The target was a CYTH domain-containing protein.

Target sequence: MLKTGLRRILKRAHGRSNGRNVEIKARARNFEKQMQQAERLAGASARHLEQEDTFFNVPVGRLKLRKFEDGSAELIQYSRHDSPGPTESEYTVLRIQDAERLRQVLAKALGIRAVVRKRRAVYFAGQTRIHLDRVEGLGAFIELEVVLDSDQDIRHGAAVVEDLMLKLEIEKEDLVPAAYVDLLI

Starting minibinder sequence: GLLELYKKIDYLYRNGGDREELKALIFQLLKEYPQFFAFDPDGGHPGPLTSEAIEEVVDEIMNDPQLQREFMEDARDFVRYRVFGEPPSSQ

Predicted structure:
Amino acid sequence: MLKTGLRRILKRAHGRSNGRNVEIKARARNFEKQMQQAERLAGASARHLEQEDTFFNVPVGRLKLRKFEDGSAELIQYSRHDSPGPTESEYTVLRIQDAERLRQVLAKALGIRAVVRKRRAVYFAGQTRIHLDRVEGLGAFIELEVVLDSDQDIRHGAAVVEDLMLKLEIEKEDLVPAAYVDLLI
Amino acid sequence: GLLELYKKIDYLYRNGGDREELKALIFQLLKEYPQFFAFDPDGGHPGPLTSEAIEEVVDEIMNDPQLQREFMEDARDFVRYRVFGEPPSSQ
């Protein structure tokens, strides 16, 4: 278990970073096999999360409040192109202390578009987060998120994604260009 | 590998070795082993970090003896888990 001081500075560094990712989402046709493959690539067991994402109606991009099983929460603003291949997305993340009050304020001001609930297994391989998701009402998915350094662009991230797709047996036909919230209706 | 990297870090830390070398090795550990962040089952889910974010973290560690001590303890535990198969505490 990370010590308190170190945990705090690592979390702060992550939370202050405006993330640039190259990512894909795919249906996980062989979820258990793909999980085993992700574990081998990571060389470690998964971190398991339960997430509840409340999406609000906004005129540009997406805005969601993500609540975790431990009561912690994040407000996430992001944009991405809806495309089946590797796409760049930009995120701004704010840690939230009073998630329920914020949810109520935003629900009244903007309205709730949808709530997405999932169980997520997280693996790390190099600069990539690999997610194995069971999404309520939608089934099983695998996501790859390559975190770009400041001097890297989408071409670098796409090359990393394509290599991992081969190793994880993700076919182009499995790719999903839409966010989970778009698949619910 | 991870064990060799940790041994170099530990040696420099304990013997007051070259601070720029220590800084570079800590950066390398955090960059190459993002699993370090996932080792904390009770914590948030911060990694992987960009090189810029890691540089900021390493600078804080190098300038705070308490954070250095915490890093060395956590790195030792991570090596024990990953290399020697010792399970995380509270399992």
């Amino acid at each position: 278990m990370l010590k308190t001081g170190l945990r705090r500075i690592l979390k702060r560094a992550h939370g202050r970073s405006n993330g640039r990712n190259v990512e894909i989402k795919a249906r996980a046709r062989n979820f258990e096999k793909q999980m085993q493959q992700a574990e081998r690539l990571a060389g470690a067991s998964a971190r398991h999360l339960e997430q509840e994402d409340t999406f609000f109606n906004v005129p540009v991009g997406r805005l969601k409040l993500r609540k975790f099983e431990d009561g912690s929460a994040e407000l996430i603003q992001y944009s991405r192109h809806d495309s089946p291949g590797p796409t760049e997305s930009e995120y701004t993340v704010l840690r939230i202390q009073d998630a329920e009050r914020l949810r109520q304020v935003l629900a009244k001001a903007l309205g709730i578009r949808a709530v997405v609930r999932k169980r997520r297994a997280v693996y790390f391989a190099g600069q990539t987060r690999i997610h194995l998701d069971r999404v309520e009402g939608l089934g099983a998915f695998i996501e790859l998120e390559v975190v770009l350094d400041s001097d890297q662009d989408i071409r670098h991230g796409a090359a990393v994604v394509e290599d991992l797709m081969l190793k994880l047996e993700i076919e182009k036909e499995d790719l999903v260009p839409a966010a989970y919230v778009d698949l619910l209706i | 590998g991870l064990l060799e990297l940790y041994k170099k870090i530990d040696y420099l830390y304990r013997n007051g070795g070259d601070r720029e070398e220590l800084k570079a090795l800590i950066f390398q550990l955090l960059k190459e082993y993002p699993q370090f962040f996932a080792f904390d089952p009770d914590g948030g889910h911060p990694g992987p970090l960009t090189s810029e974010a890691i540089e900021e973290v390493v600078d804080e560690i190098m300038n705070d003896p308490q954070l250095q001590r915490e890093f060395m303890e956590d790195a030792r535990d991570f090596v024990r888990y990953r290399v020697f198969g010792e399970p995380p505490s509270s399992q």

Every structure and binding effect described here was computed, not measured.

## Variant 1

We began with Ala53Asp/Ile61Met/Glu70Lys/Arg82Lys, and predicted binding diminished. The first two replacements sat in the binder's fourth helix and the others in its fifth. Neither design could be placed reliably on the target, so contacts offered no explanation. The start remained the incumbent, our best design so far.

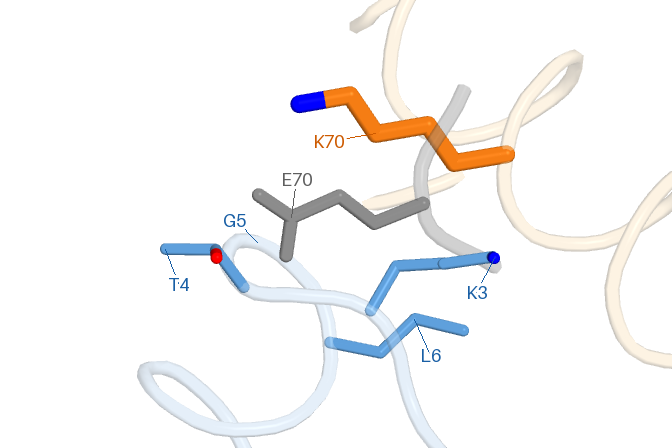
Glu70Lys, with the old side chain gray, the new one orange, and target Lys3, Thr4, Gly5 and Leu6 blue. In every panel, a dashed line is a polar contact in that particular model; a bond that most other predictions lack is treated as absent in the text.

## Variant 2

With Gly43Leu in place, the binder was predicted to bind better. This loop position had lacked a side chain; now the complex had a credible pose, with leucine against target Leu10 and Lys11. Added nonpolar contact and a less flexible loop may both have helped. This variant became the incumbent.

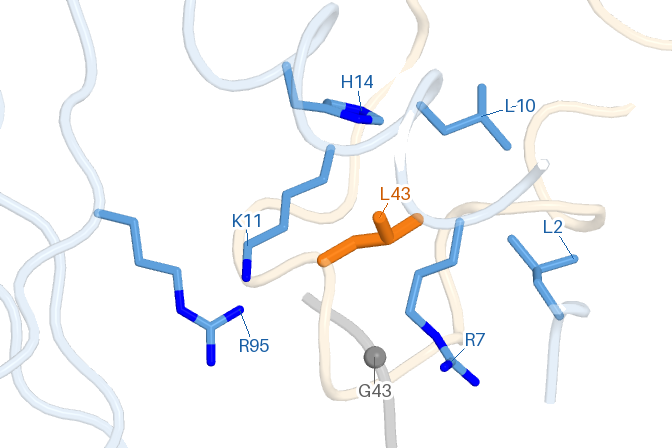
Gly43Leu near target Leu10 and Lys11, with the old binder laid onto the new pose.

## Variant 3

With Phe37Tyr, the design ranked above the incumbent in predicted binding and took its place. Both rings, in the binder's third helix, rested on target Leu10 and His14. Elsewhere, binder Phe39 gained a backbone hydrogen bond to target Arg47, while binder Glu52 approached the like-charged target Asp151. The benefit may therefore have been indirect.

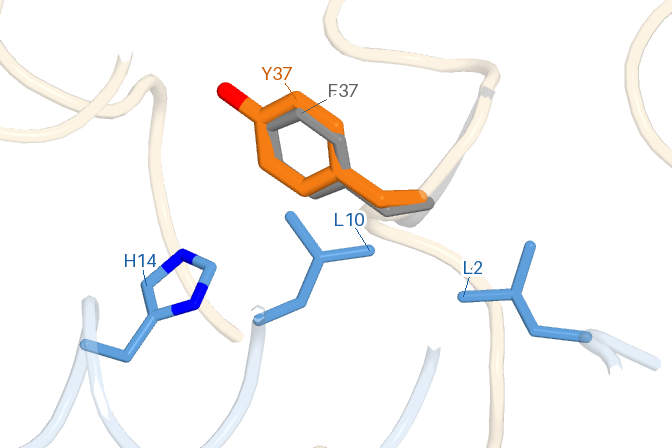
Phe37Tyr with target Leu2, Leu10 and His14.

## Variant 4

Next came Phe39Tyr; predicted binding was roughly preserved. This third-helix ring stayed against target Arg47 and Phe124, trading its backbone hydrogen bond to Arg47 for a bond to the backbone of target Ser45. Binder Ala38 and Gly44 picked up backbone bonds to target Arg47, but binder Pro48 left target Val147. Gains and losses perhaps cancelled, and the incumbent stayed.

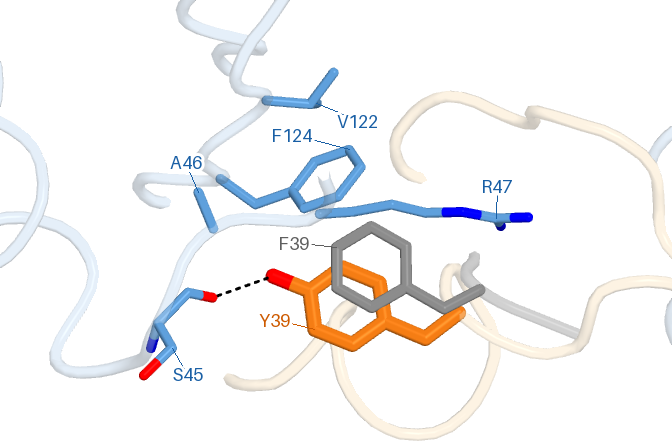
Phe39Tyr with target Ser45, Arg47 and Phe124.

## Variant 5

With Pro48Trp in place, the binder was expected to bind far worse. The loop proline had nestled against target Phe124, Gln127 and Val147; with tryptophan, no dependable pose remained. The large ring probably did not fit, or the loop needed proline's rigidity. Proline was retained.

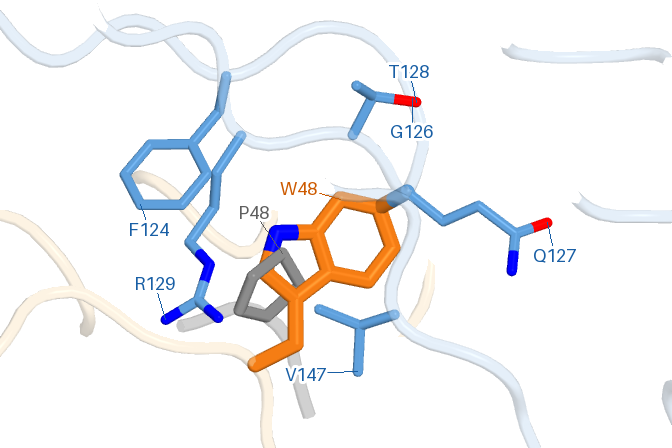
Pro48Trp with target Phe124, Gln127 and Val147.

## Variant 6

With Phe71Tyr, modelled binding ranked alongside the incumbent's. In the binder's fifth helix, phenylalanine had pressed against target Leu6, whereas tyrosine only grazed it. Binder Phe36 also lost contact with target Leu2. Those losses apparently cost little, but the replacement was not kept.

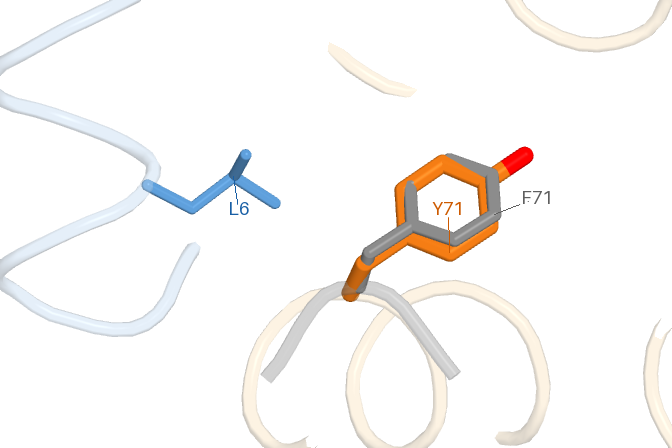
Phe71Tyr with target Leu6.

## Variant 7

The replacement here was Asp42Ala; computed binding held about level. Alanine kept the loop's packing against target Arg7 and its backbone hydrogen bond to target Arg95. The salt bridge to Arg7 disappeared, as did binder Leu43's contact with that arginine. The charge thus seemed dispensable, and the incumbent stood.

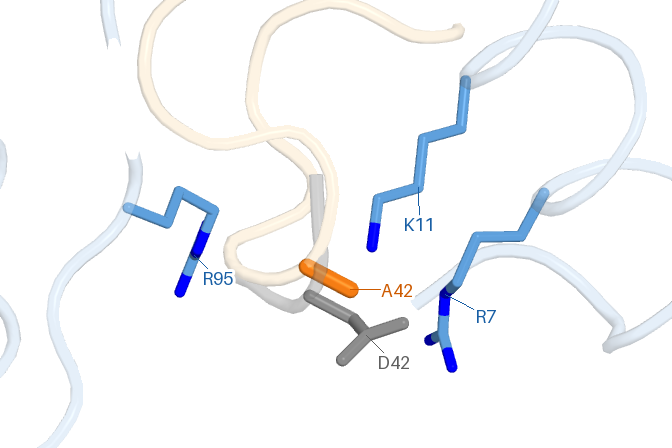
Asp42Ala with target Arg7, Lys11 and Arg95.

## Variant 8

With Leu49Phe in place, the binder was predicted to bind about as well. The loop leucine had touched target Ala13 and His14, while phenylalanine met target Leu10 and His14. That histidine lost its packing with binder Tyr37 and its backbone hydrogen bond with binder Gly47. The larger ring seemed merely to redistribute contacts, and leucine stayed.

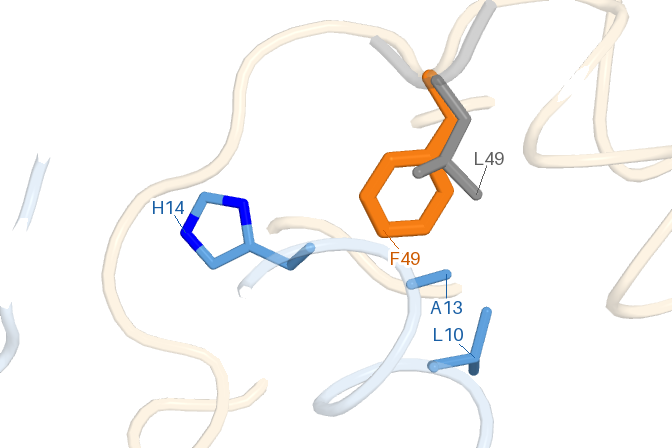
Leu49Phe with target Leu10, Ala13 and His14.

## Variant 9

With Arg82Met, the design rose above the incumbent in modelled binding. Arginine, in the binder's fifth helix, had hardly reached target Ala44; methionine settled against it, plausibly because an uncharged chain better suited alanine's methyl group. Target Gln127 also gained packing from binder Lys31 and a backbone hydrogen bond with binder Leu49. The replacement was carried forward.

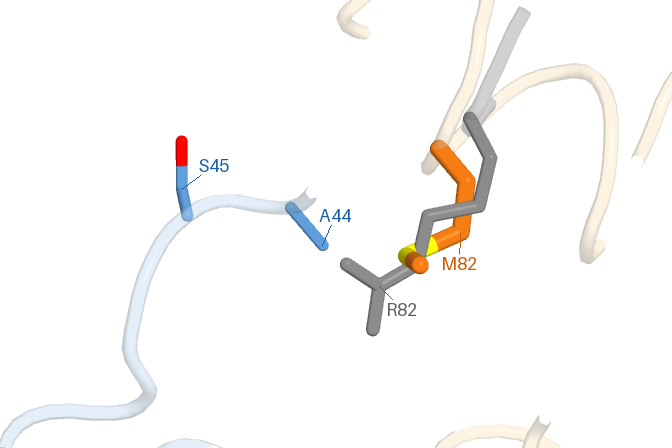
Arg82Met with target Ala44 and Ser45.

## Variant 10

Then came Asp42Glu; predicted binding was essentially unchanged. The longer acid still lay against target Arg7, but lost that salt bridge and the loop's backbone hydrogen bond to target Arg95. Binder Gly47 also lost its bond to target His14. As with alanine, the position appeared tolerant, and the incumbent remained.

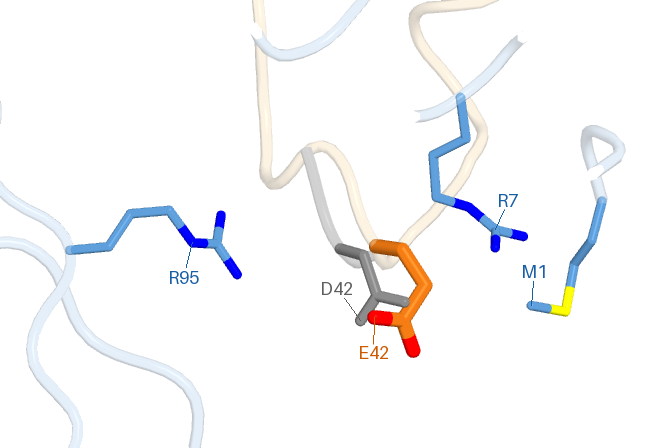
Asp42Glu with target Met1, Arg7 and Arg95.

## Variant 11

With Tyr37Leu/Phe39Ser/His45Tyr/Asp74Ser in place, the binder was expected to bind far worse. In its third helix, Leu37 kept target Leu10 but lost His14, and Ser39 gave up target Arg47 and Phe124. In its fifth, Ser74 lost the salt bridge to target Lys3 and packing against Lys3 and Leu6.

In the binder's loop, Tyr45 left target Phe68 to lie against His14, Glu74 and Arg129, while binder Gly47 and Leu49 lost backbone hydrogen bonds. Shrinking several interface side chains probably hurt, but no single replacement could be blamed. None was kept.

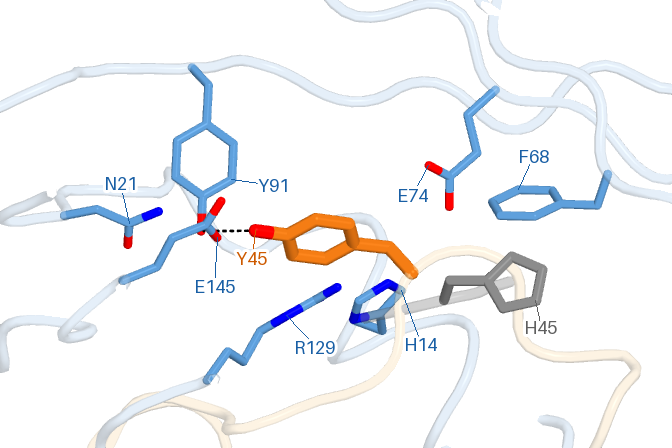
His45Tyr with target His14, Phe68, Glu74 and Arg129.

## Variant 12

With Phe39Met/Asp42Glu/Thr50Pro/Asp59Ser, predicted binding ranked above the incumbent's. Binder Met39 kept target Arg47 but released Phe124. Binder Glu42 lacked the salt bridge to target Arg7, and position 59, in the fourth helix, made no lasting contact before or after.

In the loop, binder Pro50 met target Val147 where threonine had met Asp149. Binder His45, Ser51 and Glu52 gained packing against target Arg47, Asp149 and Ser150, respectively. Proline may have steadied this stretch, but only Asp42Glu had been tried alone, with little effect. All four replacements entered the new incumbent.

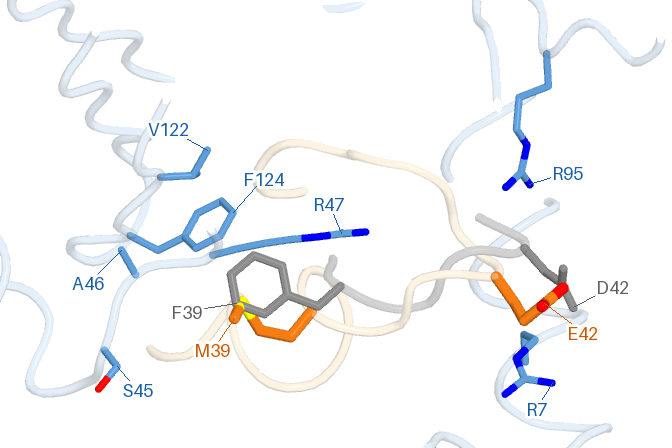
Phe39Met/Asp42Glu with target Arg7, Arg47, Arg95 and Phe124.

## Variant 13

Next was Phe36Pro; predicted binding diminished sharply. The third-helix phenylalanine had covered target Leu2 and Leu6, whereas proline only brushed Leu2. Binder Pro34, Gln35 and Ala38 also lost contacts, although binder Met39 gained some. Proline probably both removed a hydrophobic anchor and distorted the helix. The incumbent stayed.

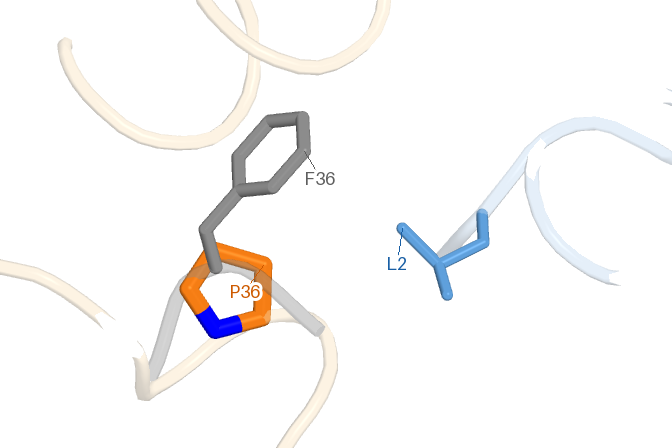
Phe36Pro near target Leu2, with the old binder laid onto the new pose.

## Variant 14

With Leu43Val in place, the binder was modelled as binding worse. The loop leucine had spanned target Arg7, Leu10 and Lys11; valine touched Leu10 and His14. Binder His45 lost its backbone hydrogen bond to target Arg129, and binder Lys31 and Pro34 lost packing. Together with the glycine result, this suggested that leucine's reach mattered, and leucine remained.

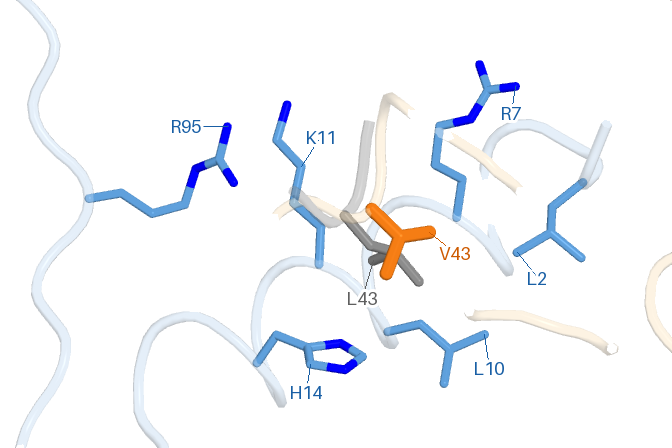
Leu43Val with target Arg7, Leu10, Lys11 and His14.

## Variant 15

With Glu52Met, the design fell far below the incumbent in predicted binding. Glutamate, in the binder's fourth helix, had packed against target Ser150 and hydrogen-bonded to it, backbone included. Methionine scarcely met that serine, and binder Ser51 lost packing against target Asp149. The hydrogen bonds apparently outweighed any repulsion between glutamate and that aspartate. Glutamate was kept.

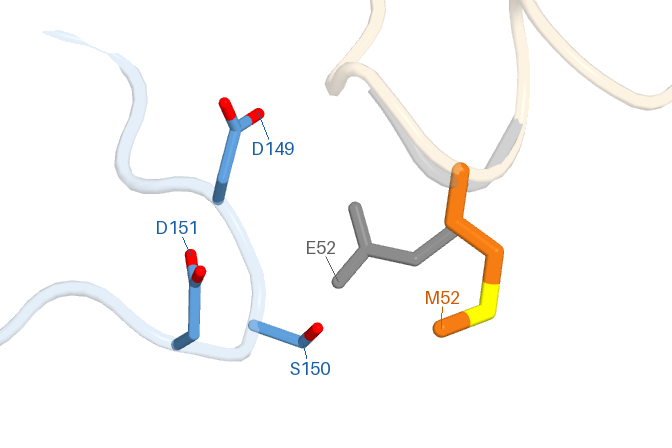
Glu52Met with target Asp149, Ser150 and Asp151.

## Variant 16

The replacements here were Leu49Ile/Glu52Ile/Glu56Arg/Glu73Thr; computed binding diminished greatly. In the binder's loop, Ile49 kept target His14 but lost Ala13. In its fourth helix, Ile52 and Arg56 made no stable contact, forfeiting the bonds to target Ser150 and a salt bridge to target Arg16.

In the fifth helix, binder Thr73 still touched target Lys3, but neither it nor binder Asp74 now formed a salt bridge there. The loss at position 52 echoed Glu52Met and might have sufficed, though the contributions were not separated. The incumbent stood.

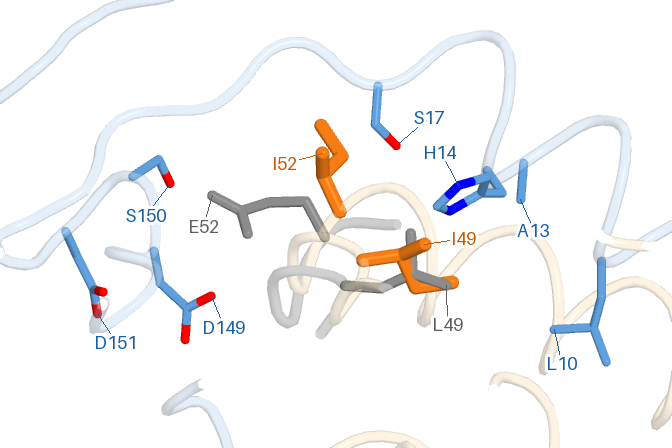
Leu49Ile/Glu52Ile with target Ala13, His14, Asp149 and Ser150.

## What the predictions favored

The best design was variant 12, which carried Phe37Tyr/Phe39Met/Asp42Glu/Gly43Leu/Thr50Pro/Asp59Ser/Arg82Met and ranked far above the start in predicted binding.

Its sequence: GLLELYKKIDYLYRNGGDREELKALIFQLLKEYPQFYAMDPELGHPGPLPSEAIEEVVSEIMNDPQLQREFMEDARDFVRYMVFGEPPSSQ

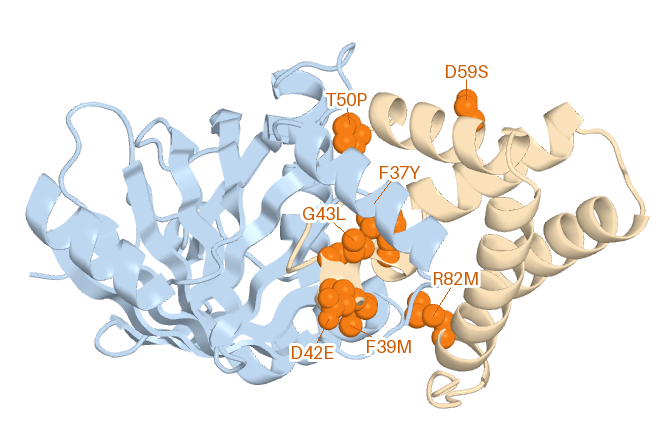
The whole final complex, with the target pale blue, the binder pale orange, and side chains that differ from the start as orange spheres.

So what did this target want? The predictions favored well-fitted, largely nonpolar side chains: binder Phe36 on target Leu2 and Leu6, binder Tyr37 and Leu43 around target Leu10, binder Pro48 against target Phe124, Gln127 and Val147, and binder Met82 on target Ala44.

They also favored a hydrogen-bonding glutamate at binder position 52, facing target Ser150. Acids at binder positions 56, 73 and 74 paired with target Arg16 or Lys3 and looked worth keeping, although they were only replaced in groups. Binder position 42 tolerated alanine or either acid, 39 and 71 accepted tyrosine, and 49 accepted phenylalanine.

The predictions argued against giving the binder proline at 36, a side chain shorter than leucine at 43, tryptophan at 48, or a nonpolar residue at 52.